The target is a bacterial 3-dehydroquinate dehydratase.

Target sequence: MAGSRYILLVNGPNLNRLGVRRPDVYGAETLADIRRRVEQVTRAYGVEVRAFQSNHEGAIIDFLQAEGPGALGLIINPGALGHYGWALRDCLEDIHIPAVEVHISNVHKREPFRHQLVLAGVVTGQVVGLGTYGYEAAARYLMALCTGAGDGTQSEASTQPKASTQPEAGSETS

Starting minibinder sequence: GLSEEEELELRAKKLIKKQVKDTMEDSEEEYGDELTEEEKKEQEKEARESLEDAFKRYGKEFLEKLEELLSQ

Every structure and binding outcome described here is a computational prediction, and none has been measured.

## Round 1: Tyr31His/Phe62Tyr

The double swap Tyr31His/Phe62Tyr is predicted to make the starting design bind the target worse. Originally, Tyr31 in the binder's first helix hydrogen-bonds to the backbone of target Pro13 and rests against target Asn14, while Phe62 in its third helix lies against target Trp86. The variant cannot be placed reliably on the target, so its contacts are unknown and neither swap can be singled out. The starting design remains the current lead.

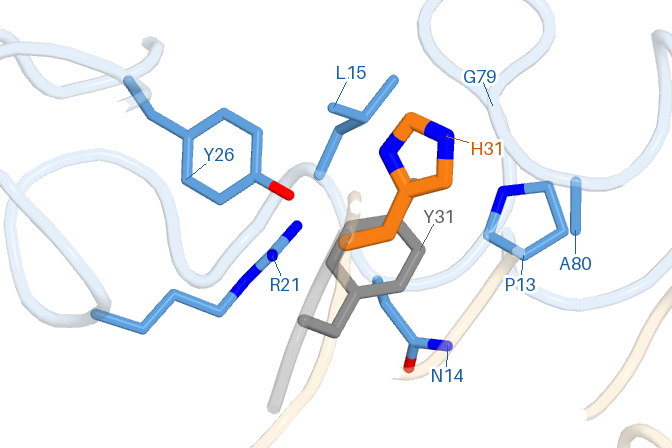
Tyr31His, with the old side chain in gray, the new one in orange, and target residues including Pro13, Asn14 and Leu15 in blue. Here and below, any dashes link polar atoms that lie close in one sampled model; the text follows the consensus of the predictions, so the two can differ.

## Round 2: Ala47Glu

With Ala47Glu built in, the binder is expected to be a far looser partner. Ala47, in the second helix, sits against target Tyr84, and the glutamate variant has no dependable modelled position. A plausible reading is that a long, charged side chain fits poorly where a methyl group meets an aromatic ring.

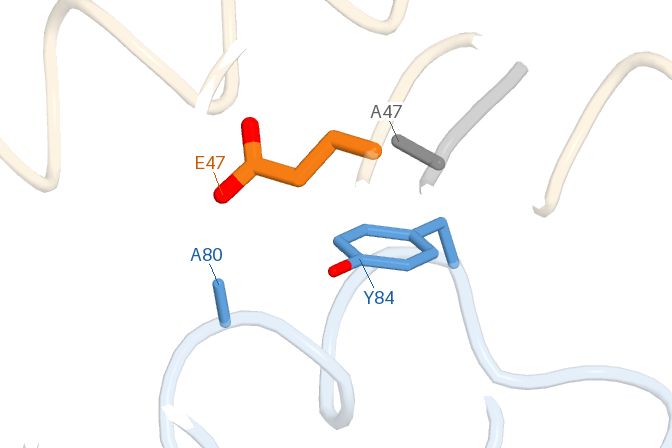
Ala47Glu beside target Ala80 and Tyr84.

## Round 3: Glu34Asp

For Glu34Asp, predicted affinity roughly matches that of the current lead. Glu34, in the loop between the binder's first two helices, leans on target Arg21, whereas the shorter aspartate makes no persistent contact. That contact therefore seems to contribute little in this design. The swap is not kept.

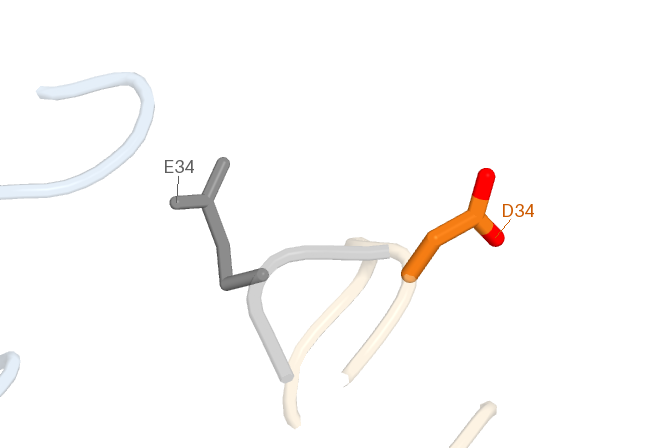
Glu34Asp, with the old binder overlaid on the new pose and no target residue near enough to be drawn.

## Round 4: Ala47Tyr

Ala47Tyr behaves in the model as a severely compromised binder. The alanine's contact with target Tyr84 gives way to a complex too uncertain to interpret. Since an uncharged aromatic residue fails as glutamate does, size is a likelier common cause than charge.

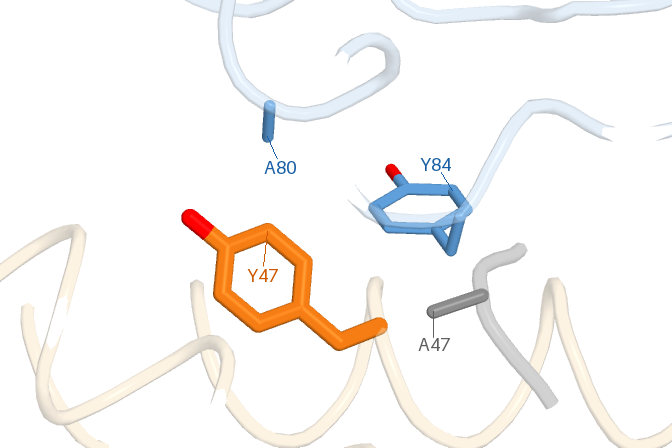
Ala47Tyr beside target Ala80 and Tyr84.

## Round 5: Leu51Ile/Leu70Glu

With Leu51Ile/Leu70Glu, computed binding deteriorates relative to the current lead. Leu51, a helical turn beyond Ala47, also meets target Tyr84, while Leu70 in the third helix only grazes target Gln116. No reliable arrangement emerges for the variant. Isoleucine branches closer to the backbone and may fit the tyrosine less well, but its effect cannot be separated from that of the new charge at position 70.

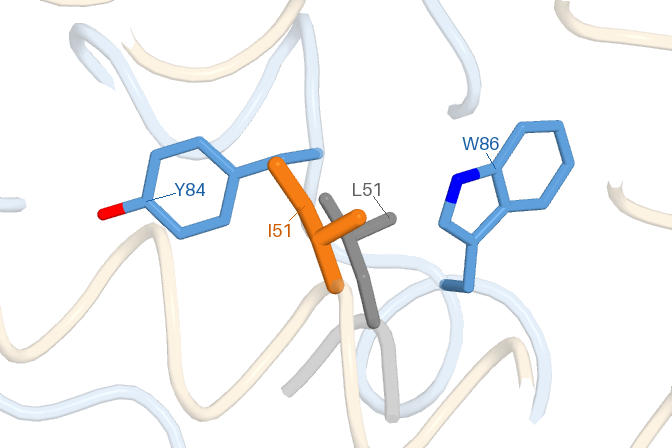
Leu51Ile with target Tyr84 and Trp86.

## Round 6: Gln43Tyr

The predicted verdict on Gln43Tyr is that it destabilizes binding. Gln43, in the second helix, forms a hydrogen bond with target Asn14, and with tyrosine there the binder's placement becomes uncertain. Tyrosine can also form hydrogen bonds, but its bulky, rigid ring probably cannot present a polar group where the amide does.

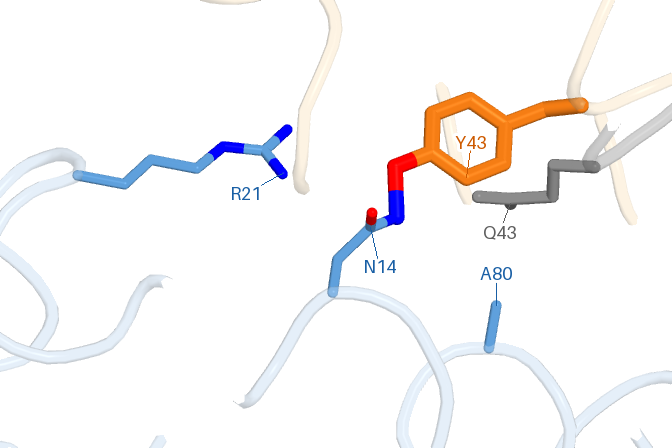
Gln43Tyr near target Asn14, Arg21 and Ala80.

## Round 7: Leu51Phe

Leu51Phe is predicted to make the design bind worse. Leucine nestles against target Tyr84, whereas the phenylalanine variant yields no trustworthy complex. Together with round 5, this suggests that the site favors the shape of leucine and that hydrophobicity alone is insufficient.

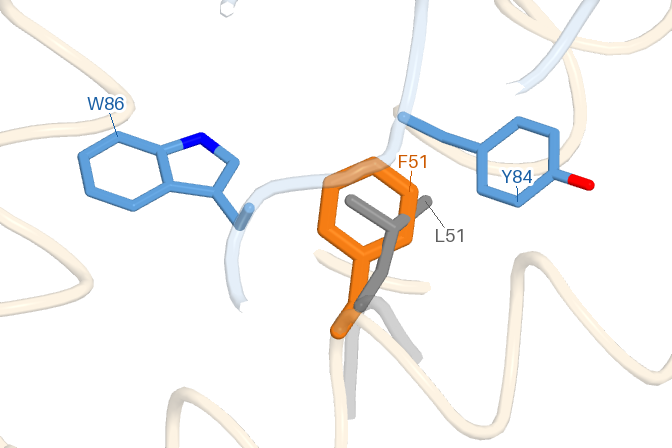
Leu51Phe with target Tyr84 and Trp86.

## Round 8: Tyr31Trp/Leu66Trp

If Tyr31Trp/Leu66Trp is introduced, the target is expected to find the binder a tighter partner. Position 31 gives up its hydrogen bond to the backbone of target Pro13, and the larger indole spreads across target Asn14, Leu15 and Arg21. In the third helix, Leu66 only brushes target Trp86, but Trp66 lies against that residue and reaches target Gln116 and Val118. Elsewhere, binder Asp26 gains a salt bridge to target Arg114, and binder Glu30 settles against target Tyr26.

Both tryptophans plausibly bury more surface, although the gain cannot be assigned to either alone. The pair is carried forward as the current lead.

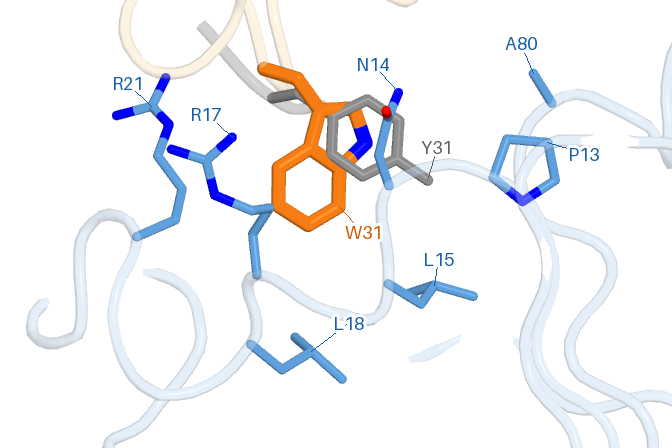
Tyr31Trp among target residues including Pro13, Asn14, Leu15 and Arg21.

## Round 9: Asp33Ser/Glu42Trp

For Asp33Ser/Glu42Trp, predicted affinity falls below that of the current lead. The binder's loop residue Asp33 forms a salt bridge with target Arg21, and serine keeps no lasting contact. In the second helix, Glu42 has no steady partner, whereas Trp42 meets target Asn55 and His56. The lost charge pair may outweigh the added surface, or the tryptophan may itself be unfavorable.

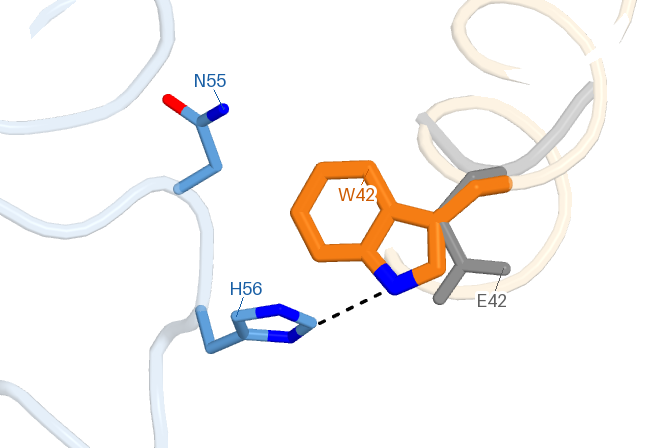
Glu42Trp beside target Asn55 and His56.

## Round 10: Ala47Leu

Ala47Leu is modelled as a greatly weakened binder. Alanine again starts against target Tyr84, and its replacement leaves the binding mode unresolved. That even an aliphatic side chain is rejected strengthens the inference that there is little room here.

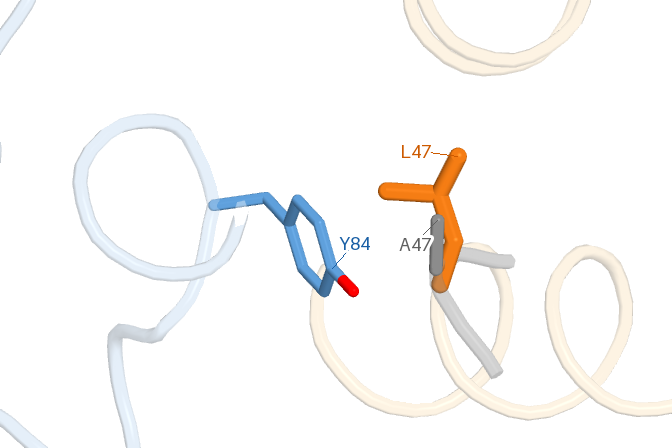
Ala47Leu beside target Tyr84.

## Round 11: Ala54His

With Ala54His, computed binding improves greatly over the current lead. Both residues, in the second helix, make contact with target Trp86. Binder Glu30 also gains a hydrogen bond to target Tyr26, while binder Gln19 loses one to the backbone of target His83. An imidazole may offer the indole a broader surface than a methyl group does, but the contacts do not readily explain so large a gain. His54 joins the two tryptophans in the current lead.

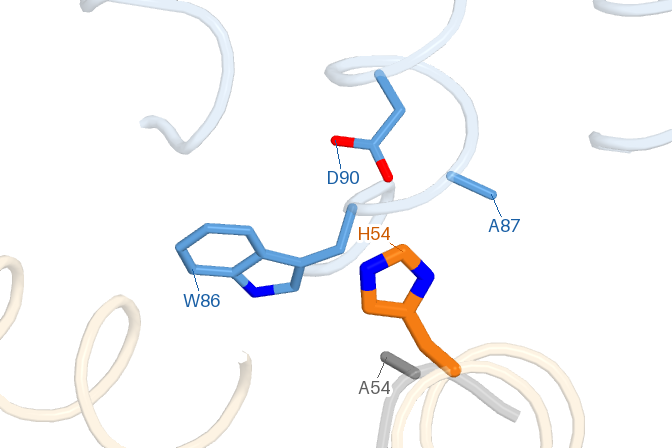
Ala54His with target Trp86, Ala87 and Asp90.

## Round 12: Leu69Val

Leu69Val is predicted to be destabilizing for binding. From the third helix, Leu69 covers target Trp86, Gln116 and Val118, and valine no longer reaches Val118. The hydrogen bond from binder Glu30 to target Tyr26 also disappears, as does a salt bridge from binder Glu34 to target Arg17. Leucine's extra length appears useful for spanning this largely nonpolar patch.

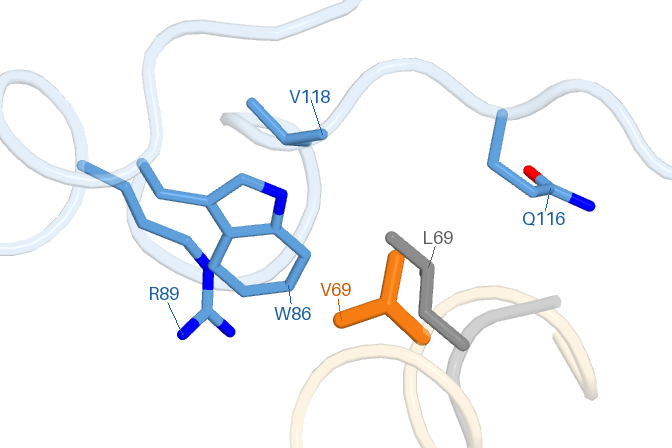
Leu69Val with target Trp86, Arg89, Gln116 and Val118.

## Round 13: Trp31Thr

Trp31Thr makes the design bind worse in the prediction. In the current lead, Trp31 lies across target Asn14, Arg17 and Arg21, whereas threonine touches Asn14 and Leu15 and the binder shifts. Binder Asp26 and Glu29 gain contacts with target His83 and Arg110, respectively, but binder Glu34 loses its salt bridge to target Arg17 and its packing against Arg21. The hydrogen bond from binder Glu30 to target Tyr26 also breaks. This single swap supports a role for the large ring at position 31, perhaps in steadying the adjacent loop.

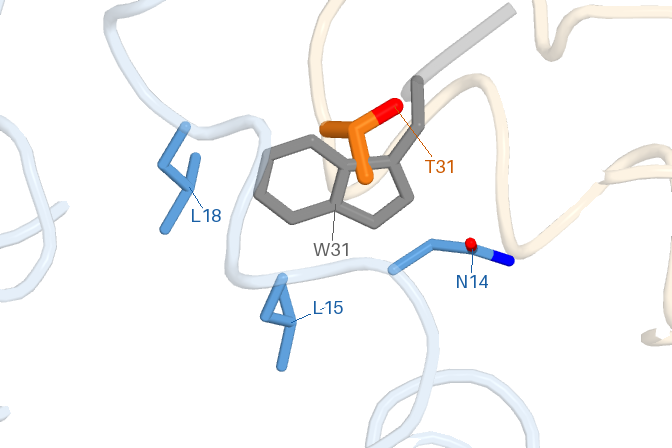
Trp31Thr near target Asn14, Leu15 and Leu18, with the old binder overlaid on the new pose.

## Round 14: Trp31Asp/Ala47Gln

Carrying Trp31Asp/Ala47Gln, the binder is expected to be a much looser partner. Asp31 abandons the tryptophan's site, instead hydrogen-bonding to target Asn77 and Ser105 and to the backbone of Ile104 and Ser105. Gln47 still touches target Tyr84, but binder Thr23 no longer does, and binder Glu30 loses its bonds to target Tyr26 and Arg110. New interactions with target Arg21 evidently do not compensate. Earlier rounds make both swaps suspect, though their shares are unknown.

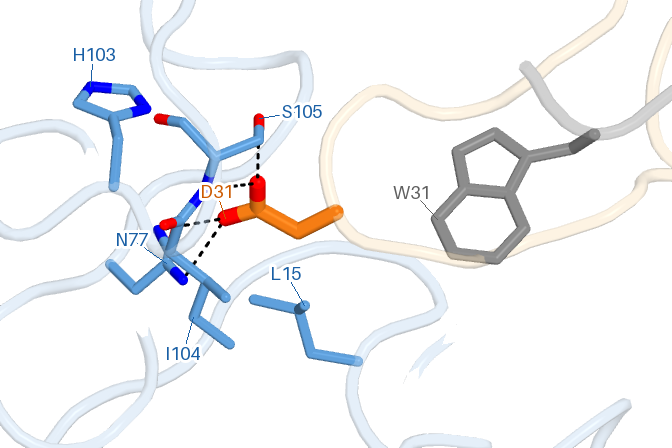
Trp31Asp near target residues including Asn77, Ile104 and Ser105, with the old binder overlaid on the new pose.

## Round 15: Asp26Gly/Phe62Gln

For Asp26Gly/Phe62Gln, predicted affinity drops far below that of the current lead. Asp26, in the first helix, lies near the like charge of target Glu111; glycine removes that repulsion and makes a backbone hydrogen bond to target Arg110. Gln62, however, only skims target Trp86, against which phenylalanine rests. Among other rearrangements, binder Trp31 loses target Arg21 and binder Leu69 loses target Val118. Glycine's tendency to loosen helices and the loss of the aromatic contact could each contribute.

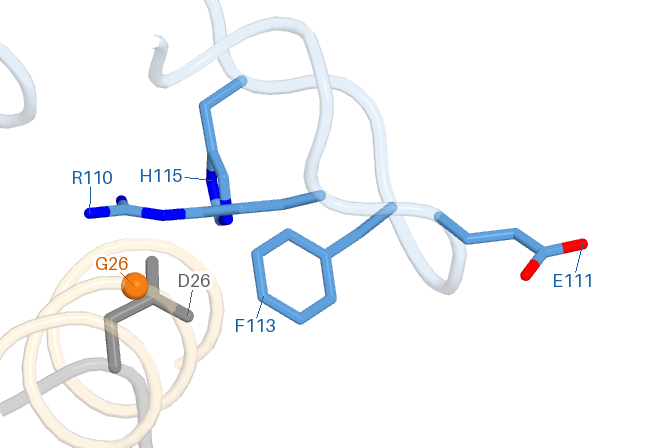
Asp26Gly with target Arg110, Glu111, Phe113 and His115.

## Round 16: Gln43Asn

Gln43Asn behaves in the model as a binder about equivalent to the current lead. By this stage Gln43 makes only glancing contact with target Asn14 and Ala80, and asparagine restores a hydrogen bond to Asn14. Losses elsewhere, including the salt bridge from binder Glu34 to target Arg17, may offset it. Either amide seems acceptable, and glutamine is retained.

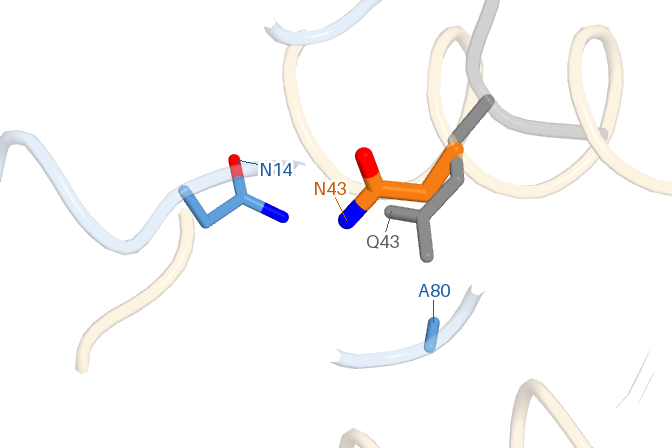
Gln43Asn beside target Asn14 and Ala80.

## Round 17: Glu34Gln

With Glu34Gln, computed binding improves over the current lead. Glu34 forms salt bridges with target Arg17 and Arg21 and a backbone hydrogen bond with Arg17. Glutamine gives up the bridges, moves the backbone bond to Arg21, and lies against both Arg21 and target Tyr26. Binder Trp31 exchanges target Arg21 for Leu15, while binder Asp26 and Glu29 engage target His83 and Arg110, respectively. Binder Glu30 loses its hydrogen bond to target Tyr26.

Exposed salt bridges often contribute little net energy, and a neutral side chain of the same length may let the loop seat better. Gln34 is carried forward.

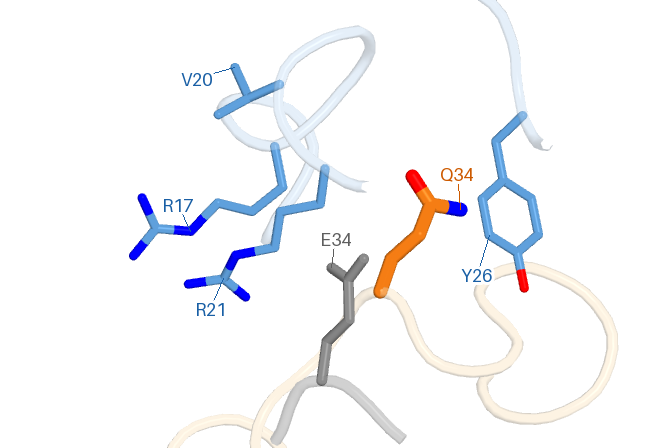
Glu34Gln with target Arg17, Val20, Arg21 and Tyr26.

## Round 18: Phe62Val

The prediction classes Phe62Val as destabilizing for binding. Phenylalanine lies against target Trp86, whereas valine maintains no contact with the target. Binder Asp33 also loses a backbone hydrogen bond to target Tyr26, and new contacts along the first helix do not make up the difference. Tested here in isolation, position 62 appears to benefit from the reach of the phenyl ring, and Phe62 stays.

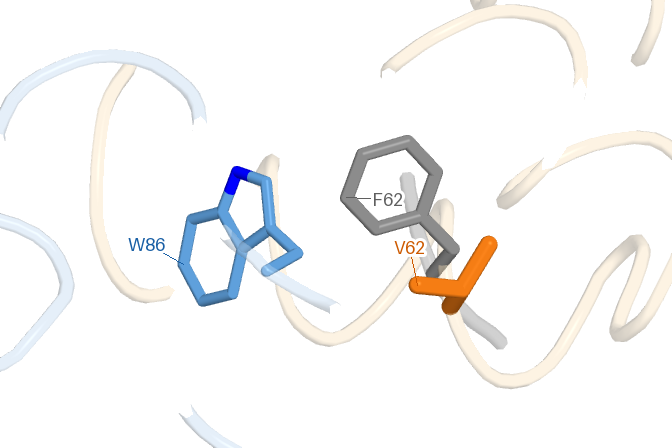
Phe62Val beside target Trp86.

## The resulting design

The best design overall is the lead from round 17, which carries Tyr31Trp/Glu34Gln/Ala54His/Leu66Trp. It is predicted to bind far better than the starting design, and its interface is modelled with confidence.

Final sequence: GLSEEEELELRAKKLIKKQVKDTMEDSEEEWGDQLTEEEKKEQEKEARESLEDHFKRYGKEFLEKWEELLSQ

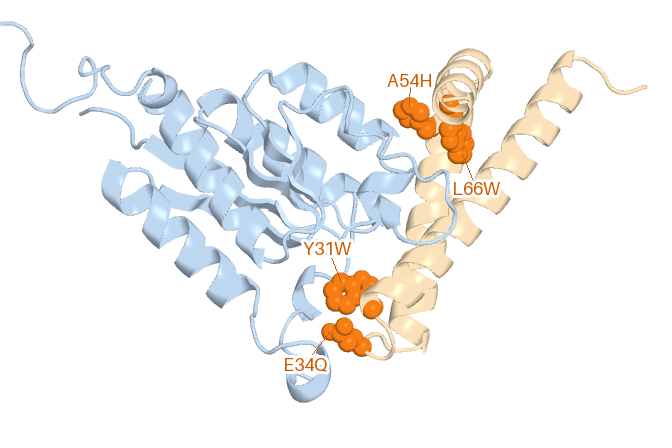
The whole final complex, with the target in pale blue, the binder in pale orange, and side chains that differ from the start as orange spheres.

## What the target favors

The predictions favor generous ring and aliphatic surface around target Trp86, supplied by binder His54, Phe62, Trp66 and Leu69. Histidine at 54 gives a large gain on its own, and valine at either 62 or 69 is detrimental. The evidence for Trp66 comes only from a paired swap.

At target Tyr84, the predictions favor a close fit, with alanine at binder position 47 and leucine at 51. Every design with a larger residue at 47 fares far worse, whatever its chemistry, and phenylalanine at 51 is also best avoided.

Around target Asn14 and the nearby arginines, the preferred binder residues are tryptophan at 31, neutral glutamine at 34, and an amide rather than tyrosine at 43. Small polar residues at 31 are disfavored. In the final model, binder Asp26 and Glu30 pair with target Arg110, binder Asp33 with target Arg22, and binder Glu39 with target Arg17 and Arg21. None of these acidic residues is tested alone, and position 34 shows that giving up a salt bridge can improve predicted binding.